Antibody substitutions at a mixed polar and nonpolar site on a Fictibacillus sporulation protein

A surface that mixes hydrophobic and charged side chains poses a chemical problem: a binder has to cover the former without burying the latter unpaired. This site, on a sporulation protein from Fictibacillus, combined valine, isoleucine and methionine with an arginine and several acidic residues, spread over strands and loops.

Target sequence, possibly one domain of the protein: MLKKCMSLFKLGQATIDLKLDSYELKPGENVNGFFLLKGRWMKQIIKRLECDLIVQNQEDKTERMIESVTTIYMSKELTPDGSIEIPMSYQLPDDLISSSPTVTYRLQTRLICDKSRCVDHDEITICG

Starting antibody Fv, with heavy and light variable domains: VH: EVQLVQSGAEVKKPGSSVKVSCKASGGTFKHYTFSWVRQAPGQGLEWMGVIIPSRGRTNYAQKFQGRVTITADESTSTAYMELSSLRSEDTAVYYCARDFHLLPYGGFDYWGQGTLVTVSS VL: NFMLTQPHSVSESPGKTVTISCTRSSGSINRLYLQWYQQRPGSAPTTVIYEGTNRFSGVPDRFSGSIDSSSNSASLTISGLKTEDEADYYCQSGDKSSKTVVFGGGTKLTVL

Predicted complex (target, then binder):
Amino acid sequence: MLKKCMSLFKLGQATIDLKLDSYELKPGENVNGFFLLKGRWMKQIIKRLECDLIVQNQEDKTERMIESVTTIYMSKELTPDGSIEIPMSYQLPDDLISSSPTVTYRLQTRLICDKSRCVDHDEITICG
Amino acid sequence: EVQLVQSGAEVKKPGSSVKVSCKASGGTFKHYTFSWVRQAPGQGLEWMGVIIPSRGRTNYAQKFQGRVTITADESTSTAYMELSSLRSEDTAVYYCARDFHLLPYGGFDYWGQGTLVTVSS
Amino acid sequence: NFMLTQPHSVSESPGKTVTISCTRSSGSINRLYLQWYQQRPGSAPTTVIYEGTNRFSGVPDRFSGSIDSSSNSASLTISGLKTEDEADYYCQSGDKSSKTVVFGGGTKLTVL
Repeated sequence: MLKKCMSLFKLGQATIDLKLDSYELKPGENVNGFFLLKGRWMKQIIKRLECDLIVQNQEDKTERMIESVTTIYMSKELTPDGSIEIPMSYQLPDDLISSSPTVTYRLQTRLICDKSRCVDHDEITICG
Repeated sequence: EVQLVQSGAEVKKPGSSVKVSCKASGGTFKHYTFSWVRQAPGQGLEWMGVIIPSRGRTNYAQKFQGRVTITADESTSTAYMELSSLRSEDTAVYYCARDFHLLPYGGFDYWGQGTLVTVSS
Repeated sequence: NFMLTQPHSVSESPGKTVTISCTRSSGSINRLYLQWYQQRPGSAPTTVIYEGTNRFSGVPDRFSGSIDSSSNSASLTISGLKTEDEADYYCQSGDKSSKTVVFGGGTKLTVL
């Protein structure tokens, strides 16, 4: 069995993916979805999940963390080929400015395990 | 280069009003929010309120509610603060400050040079 | 509303290190909304530390910020003190839920 031409250590690490019900949102809207944590062939212990709302300004090439969406502490085994779904619900700030070519938003998810860290980025669009 | 340039010093009589301007450059004006902060002689910094130009929204500190009006003119990239019913304790240096872009009620990255308003009879 | 409490004054000799505290009275300190400003006599404030720990552009690396969640406080640390560091220092925090901005009372740093 095998992933012959790829790094076995990197491919054996857990993955994290955030699935949202909608990626086009309005200020103050409740954002719903779930985190999907998938095990690979390496057994890992999940320590924490962090999700943050990030804004980028392309004019000066800066980014800022607006706030923590959620932080979940745990000590949970993620077995090979196992998966965990964690519901997510989050109310956006009501004073966000709309997305534009120069102002962009994303949700940044970090999964911290005993042996690795995983990062997922999900762009969202703030309308109206 | 980011600059906030304020209007000049003013001397006012009690009961009158003052309007201080703050012209911003070095960014897209509507991406940012602007606060007004004052400092009486020998005293600390006191937040007065904020304008969010892109949303047409203002919020004022409770102490100034009813006396302060903060406005903005996007076409001139200028924020304004008007304080009415002036009293001698309103003698202070008035600063405009730019909030971190896109982060209302966060913090300020740039400050204006300040405008001294003296209220005396 | 909450208050941010700072010592009224601190002093220390050139070359030494000083730490200025900022304690929040109610609710937890949010690092993302905690700043430090320097104000030299006769001048406008300038931003030193943003988001609790980040130095603003052009600020020397002898300035550092930290957060202590257990004491609900922030600290500004200035090492290798220079006479030009003599100034007033303010911590500041915003609160999005109450839509307010709060400054600490300020700390006068004297470099002797």

All structures and effects described here came from a structure prediction model, not from measurement, and may not reflect real binding. Antibody residues are labelled heavy or light, and numbering is sequential along each chain.

In the starting model, heavy CDR3 lay against target Arg64, Ile66, Asp95 and Val103. Heavy CDR2 met the target loop containing Asp94 to Leu96, while the light chain lined the target strand from Arg64 to Glu67.

Round 1. Substituting light tyrosine 33 to phenylalanine was predicted to be strongly deleterious, and the starting design remained the running best. The tyrosine had hydrogen-bonded to the backbone of target Ile66, whereas the variant could not be placed reliably. Since the two side chains differ by only a hydroxyl, that group probably helped anchor the light chain.

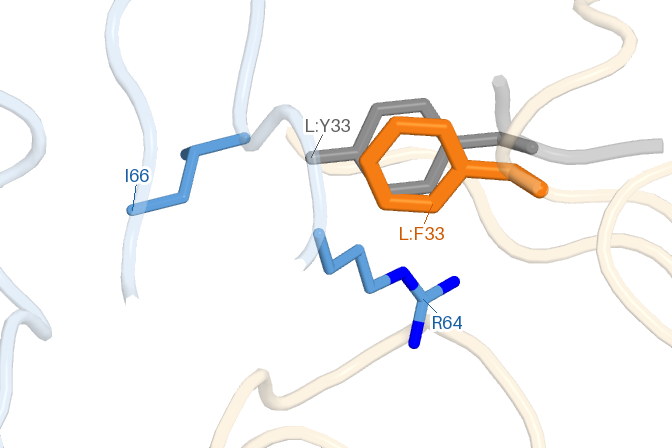
Light tyrosine 33 to phenylalanine, with the old side chain gray, the new one orange, and target Arg64 and Ile66 blue. These views use one predicted model apiece and draw its polar contacts as dashes; the text goes by what most predictions agree on, which may be fewer bonds.

Round 2. Heavy arginine 55 to methionine was predicted to be damaging and was not kept. Arginine had rested against target Pro27 and hydrogen-bonded to the backbone of target Leu96 and Gly128. Methionine, whose side chain cannot donate such bonds, only grazed target Asp94, Asp95 and Leu96. Heavy His101 also lost its bond to target Thr62, and heavy Leu102 left target Val103.

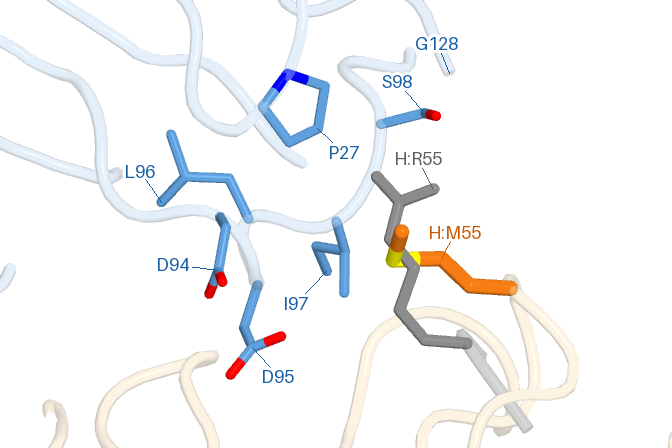
Heavy arginine 55 to methionine, near target Pro27, Asp94 to Ser98, and Gly128.

Round 3. For heavy leucine 102 to proline, the predicted effect was neutral, so the running best stood. Leucine had contacted target Val103; proline reached target Val55 and Ile97 as well, and heavy Tyr105 gained a hydrogen bond to target Asp95. The compact nonpolar ring seemed to fit this patch, but extra contacts did not amount to an advantage.

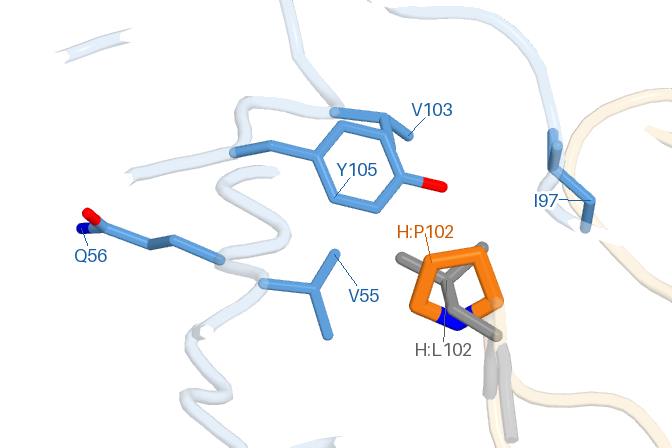
Heavy leucine 102 to proline, among target Val55, Gln56, Ile97, Val103 and Tyr105.

Round 4. Three heavy substitutions, glycine 56 to aspartate, histidine 101 to leucine and leucine 102 to proline, were together predicted to be beneficial and entered the running best. Heavy position 56 had no stable target contact before or after. Heavy Leu101 gave up histidine's bond to target Thr62, stayed against target Arg64 and added target Ile66, while heavy position 102 moved from target Val103 to Asp95. Heavy Phe100 gained target Val55, Asn57 and Val103, although heavy Leu103 left target Ile66 and heavy Pro104 left target Asp95. The rearranged loop may have covered the hydrophobic surface better, but no single substitution could be credited.

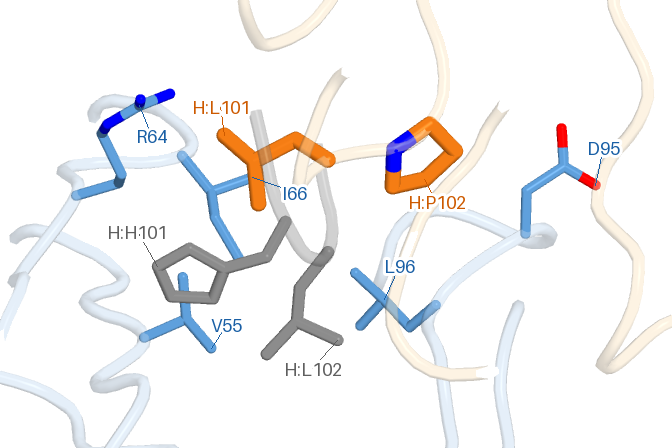
Heavy histidine 101 to leucine and leucine 102 to proline, with the old binder overlaid on the new pose near target Val55, Arg64, Ile66 and Asp95.

Round 5. Heavy aspartate 99 to glutamate was predicted to be severely damaging and was discarded. The aspartate had formed a salt bridge with target Arg64, and the variant gave no dependable pose. Glutamate preserves the charge but adds a methylene, which suggested that the placement of the carboxylate mattered.

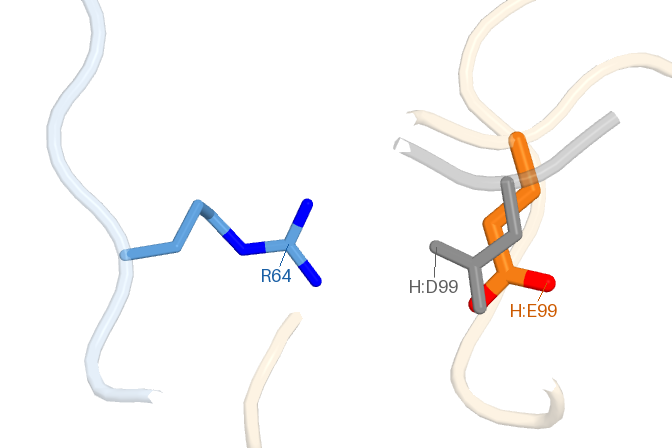
Heavy aspartate 99 to glutamate, beside target Arg64.

Round 6. Changing heavy isoleucine 52 to leucine was predicted to be advantageous, giving a new running best. Leucine kept the contact with target Asp95 and also reached target Ile97, perhaps because its branch lies farther from the backbone. Heavy Pro102 shifted from target Asp95 to target Ile66 and Tyr105, and heavy Leu103 regained target Ile66, so the benefit may have involved wider repacking.

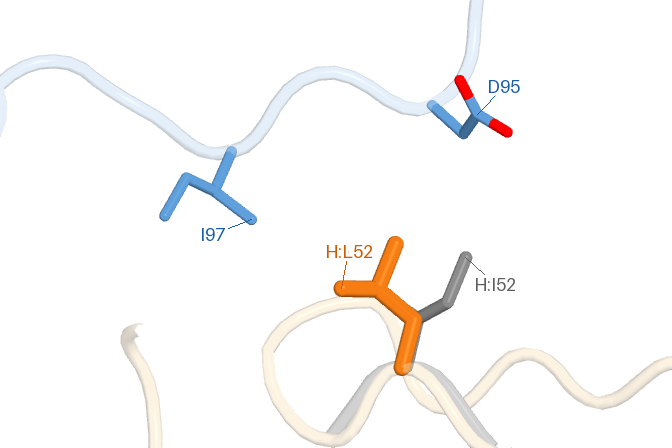
Heavy isoleucine 52 to leucine, with target Asp95 and Ile97.

Round 7. Heavy arginine 55 to methionine, tried again in this newer background, was predicted to be deleterious and was dropped. Hydrogen bonds to the backbone of target Leu96 and Gly128 gave way to packing against target Asp95, which heavy Leu52 no longer touched. Packing apparently made a poor replacement for those directional bonds.

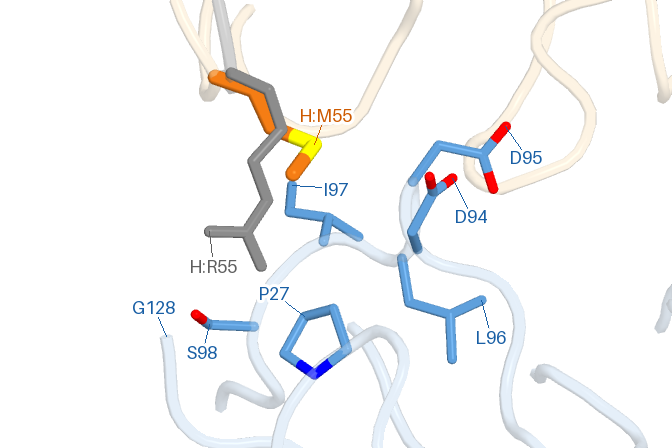
Heavy arginine 55 to methionine, with target Pro27, Asp95, Leu96, Gly128 and neighbours.

Round 8. The substitution of heavy phenylalanine 100 to aspartate was predicted to be highly deleterious, leaving the running best unchanged. The ring had covered target Val55, Gln56, Asn57 and Val103; with aspartate, the binding arrangement became uncertain. A small carboxylate would be expected to leave the valines uncovered and to be costly to withdraw from water.

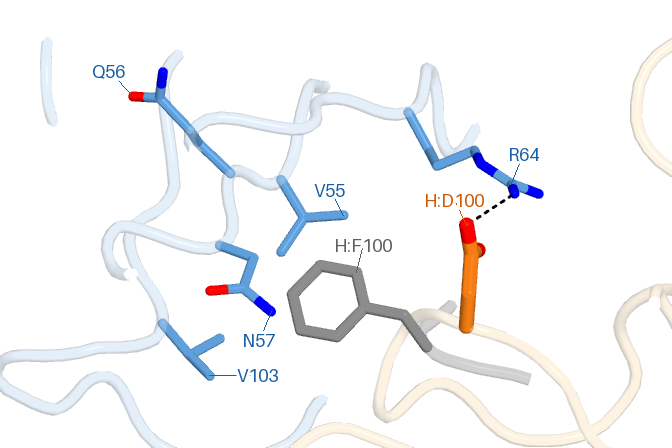
Heavy phenylalanine 100 to aspartate, near target Val55, Gln56, Asn57, Arg64 and Val103.

Round 9. Heavy arginine 55 to glycine was predicted to be damaging and was set aside. Glycine made no lasting target contact, so the backbone bonds to target Leu96 and Gly128 disappeared. Heavy Arg57 picked up a hydrogen bond to the backbone of target Asp95, which seemingly did not compensate.

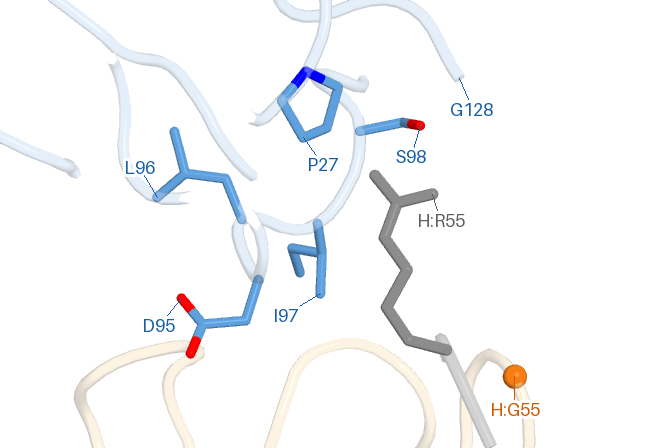
Heavy arginine 55 to glycine, beside target Pro27, Asp95 to Ser98, and Gly128.

Round 10. With heavy aspartate 109 to alanine, the predicted effect was beneficial, and the variant became the running best. Neither side chain contacted the target consistently. Elsewhere, heavy Phe100 exchanged target Gln56 for Ile97, heavy Pro102 returned from target Ile66 to Asp95, heavy Tyr105 gained target Ile66, and heavy Leu52 lost target Ile97. Removing a charge at the base of heavy CDR3 may have let the loop settle differently, but the contacts offered no direct explanation.

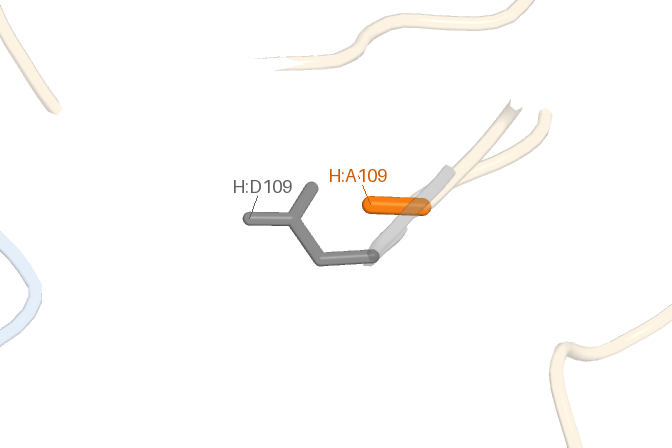
Heavy aspartate 109 to alanine, with no target residue near enough to draw.

Round 11. Heavy leucine 103 to aspartate was predicted to be strongly damaging and was not retained. In the running best, leucine only brushed target Asp95, yet the variant had no trustworthy pose. So slight a contact did not explain the result; repulsion from that aspartate or a disturbed loop shape were possibilities.

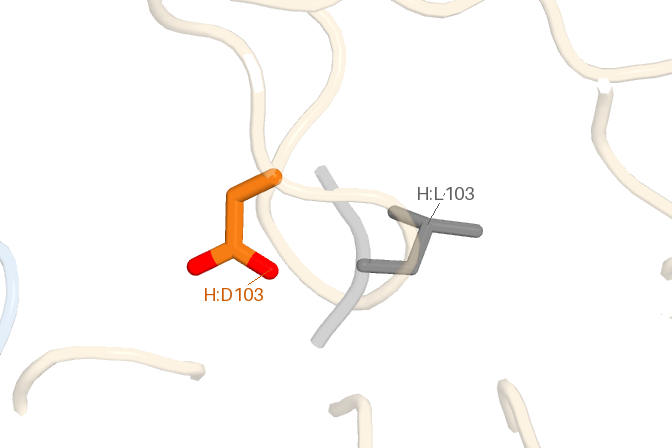
Heavy leucine 103 to aspartate, overlaid on the earlier pose, with no target residue close enough to show.

Round 12. Substituting heavy glycine 27 to tryptophan was predicted to be severely deleterious, so glycine stayed. It had made only glancing contact with target Glu59, and the tryptophan variant could not be positioned with confidence. The bulky indole may have crowded this edge of the interface, or heavy CDR1 may have needed glycine's backbone freedom.

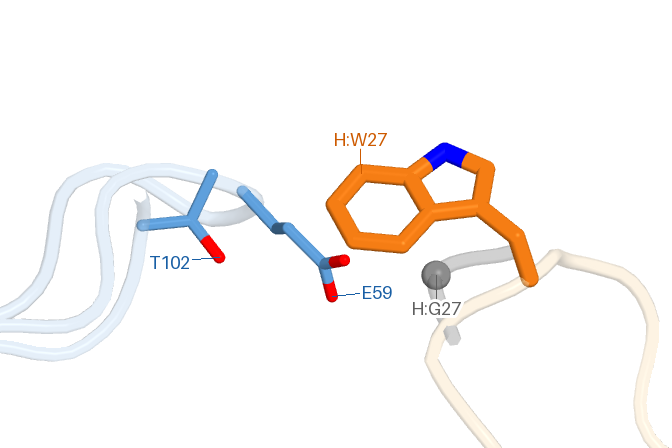
Heavy glycine 27 to tryptophan, overlaid on the earlier pose beside target Glu59 and Thr102.

Round 13. Heavy aspartate 99 to tryptophan was predicted to be highly damaging and was rejected. A large neutral ring could not reproduce the salt bridge to target Arg64, and no reliable complex emerged. Together with round 5, this suggested a need for both negative charge and a short side chain.

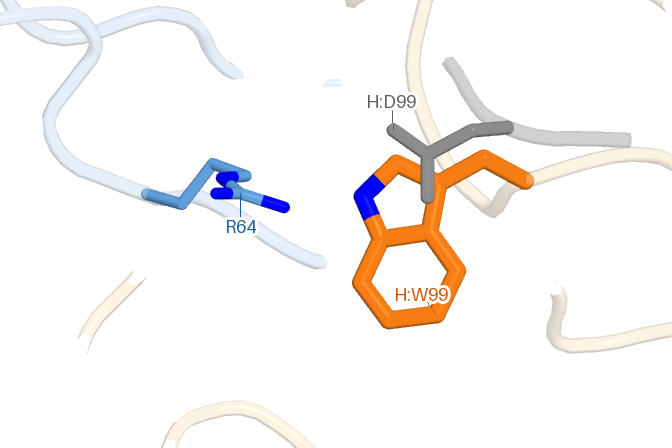
Heavy aspartate 99 to tryptophan, next to target Arg64.

Round 14. For light glutamate 51 to phenylalanine, the prediction was strongly deleterious, and the running best held. Glutamate had lain against target Arg64 and Met65, forming a salt bridge with the first and a hydrogen bond to the backbone of the second. Phenylalanine instead met target Val55 and Ile66 in a shifted pose. Heavy His31 moved from target Ile97 and Val103 to Thr102, and heavy Tyr32 traded its bond to target Glu59 for one to Asp60. The new hydrophobic contacts apparently could not replace a polar anchor.

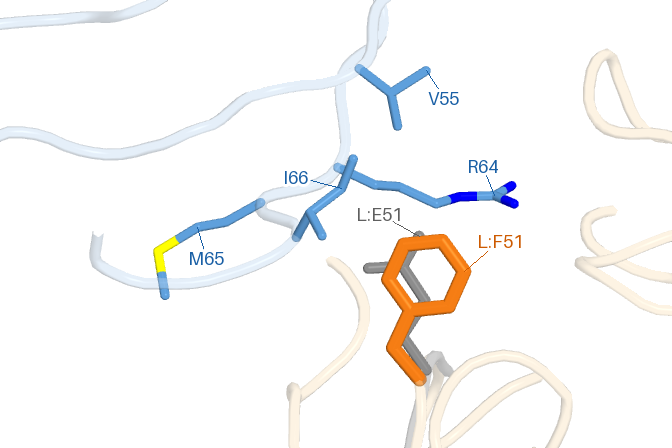
Light glutamate 51 to phenylalanine, with the old binder overlaid on the new pose near target Val55, Arg64, Met65 and Ile66.

Round 15. Heavy tyrosine 105 to tryptophan was predicted to be deleterious and was not carried forward. Tyrosine had spanned target Ile66 and Pro93, whereas tryptophan kept only Pro93. Despite gains that included a salt bridge from heavy Arg57 to target Asp95, heavy Asp99 lost its bridge to target Arg64, and heavy Phe100 left target Val55 and Asn57 for Arg64. The larger ring probably displaced the loop.

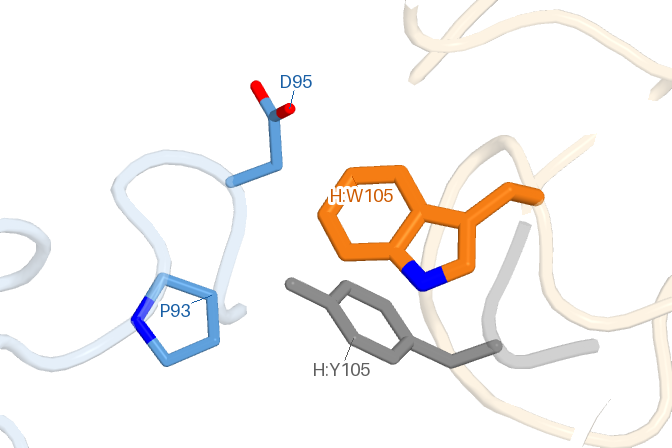
Heavy tyrosine 105 to tryptophan, with the old binder overlaid on the new pose beside target Pro93 and Asp95.

Round 16. Heavy leucine 101 to phenylalanine, heavy proline 102 to leucine and light lysine 99 to arginine were jointly predicted to be severely damaging, and none was kept. Heavy position 101 moved from target Arg64 and Ile66 to Val55, Gln56, Asn57 and Val103, largely the patch that heavy Phe100 had covered. Heavy position 102 went from target Asp95 to Ile97. Light Arg99 kept lysine's salt bridge to target Asp94 but not to Asp95, and heavy Thr28 and His31 lost their bonds to target Glu59. The heavy CDR3 loop seemed to have slipped out of register, though no one substitution could be blamed.

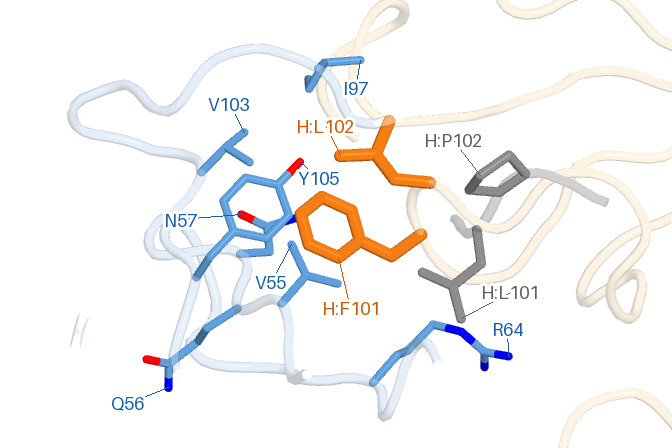
Heavy leucine 101 to phenylalanine and proline 102 to leucine, with the old binder overlaid on the new pose near target Val55, Asn57, Arg64, Ile97 and Val103.

Round 17. Combining heavy aspartate 56 to glycine, proline 102 to leucine and alanine 109 to aspartate was predicted to be highly deleterious, so these reversions were discarded. Heavy positions 56 and 109 still lacked stable target contacts, while heavy Leu102 met target Ile97 and Val103 rather than Asp95. Heavy His31 and Tyr32 lost their bonds to target Glu59, and heavy Asp99 lost its bridge to target Arg64. The three replaced residues may have jointly supported the pose; proline alone had made no clear difference in round 3.

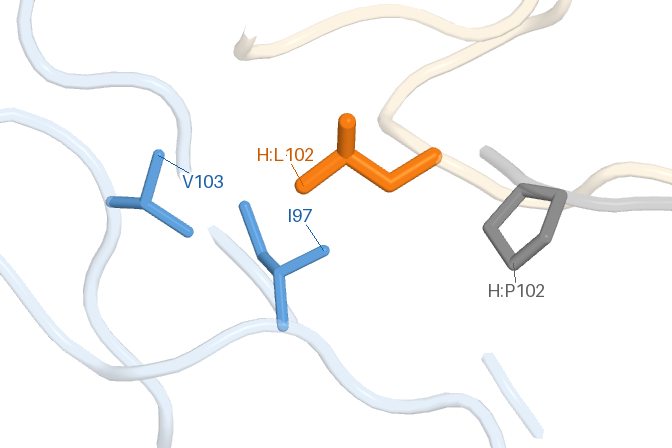
Heavy proline 102 to leucine, with the old binder overlaid on the new pose beside target Ile97 and Val103.

The best design overall came from round 10. It carried five heavy substitutions: isoleucine 52 to leucine, glycine 56 to aspartate, histidine 101 to leucine, leucine 102 to proline and aspartate 109 to alanine. It was predicted to be far better than the start, with a confidently modelled interface.

Final sequence: VH: EVQLVQSGAEVKKPGSSVKVSCKASGGTFKHYTFSWVRQAPGQGLEWMGVILPSRDRTNYAQKFQGRVTITADESTSTAYMELSSLRSEDTAVYYCARDFLPLPYGGFAYWGQGTLVTVSS VL: NFMLTQPHSVSESPGKTVTISCTRSSGSINRLYLQWYQQRPGSAPTTVIYEGTNRFSGVPDRFSGSIDSSSNSASLTISGLKTEDEADYYCQSGDKSSKTVVFGGGTKLTVL

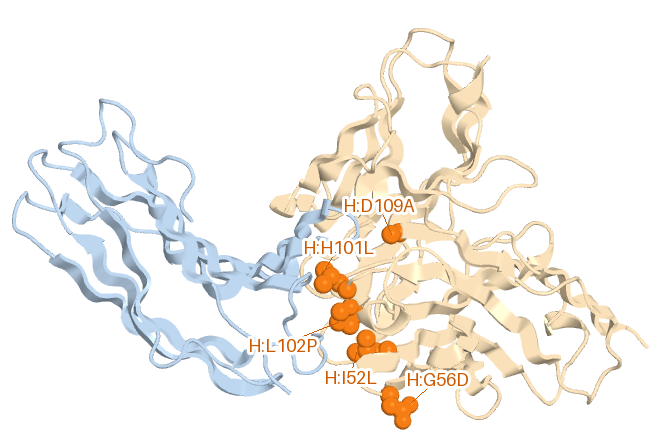
The whole final complex, with the target pale blue, the binder pale orange, and side chains that differ from the start as orange spheres.

The predictions favored a nonpolar heavy CDR3 centre with well-matched side chain sizes. Aromatic heavy Phe100 covered target Val55, Asn57, Ile97 and Val103, aliphatic heavy Leu101 lay against target Arg64 and Ile66, and heavy Tyr105 spanned target Ile66 and Pro93. Leucine was preferred to isoleucine at heavy 52 and alanine to aspartate at heavy 109, while heavy Asp56, Leu101 and Pro102 showed a benefit only as a set.

Around that centre, the predictions favored precisely placed polar partners: short, acidic heavy Asp99 and acidic light Glu51 for target Arg64, the donors of heavy Arg55 for the backbone of target Leu96 and Gly128, and the hydroxyl of light Tyr33, which ended up bonded to target Glu67. Heavy Thr28, His31 and Tyr32 bonded to target Glu59, and basic heavy Arg57, light Lys96 and light Lys99 paired with target acids, though none of these was tested alone. The changes to avoid, as modelled, were removing or lengthening the polar anchors, placing aspartate at heavy 100 or 103, and introducing tryptophan at heavy 27, 99 or 105.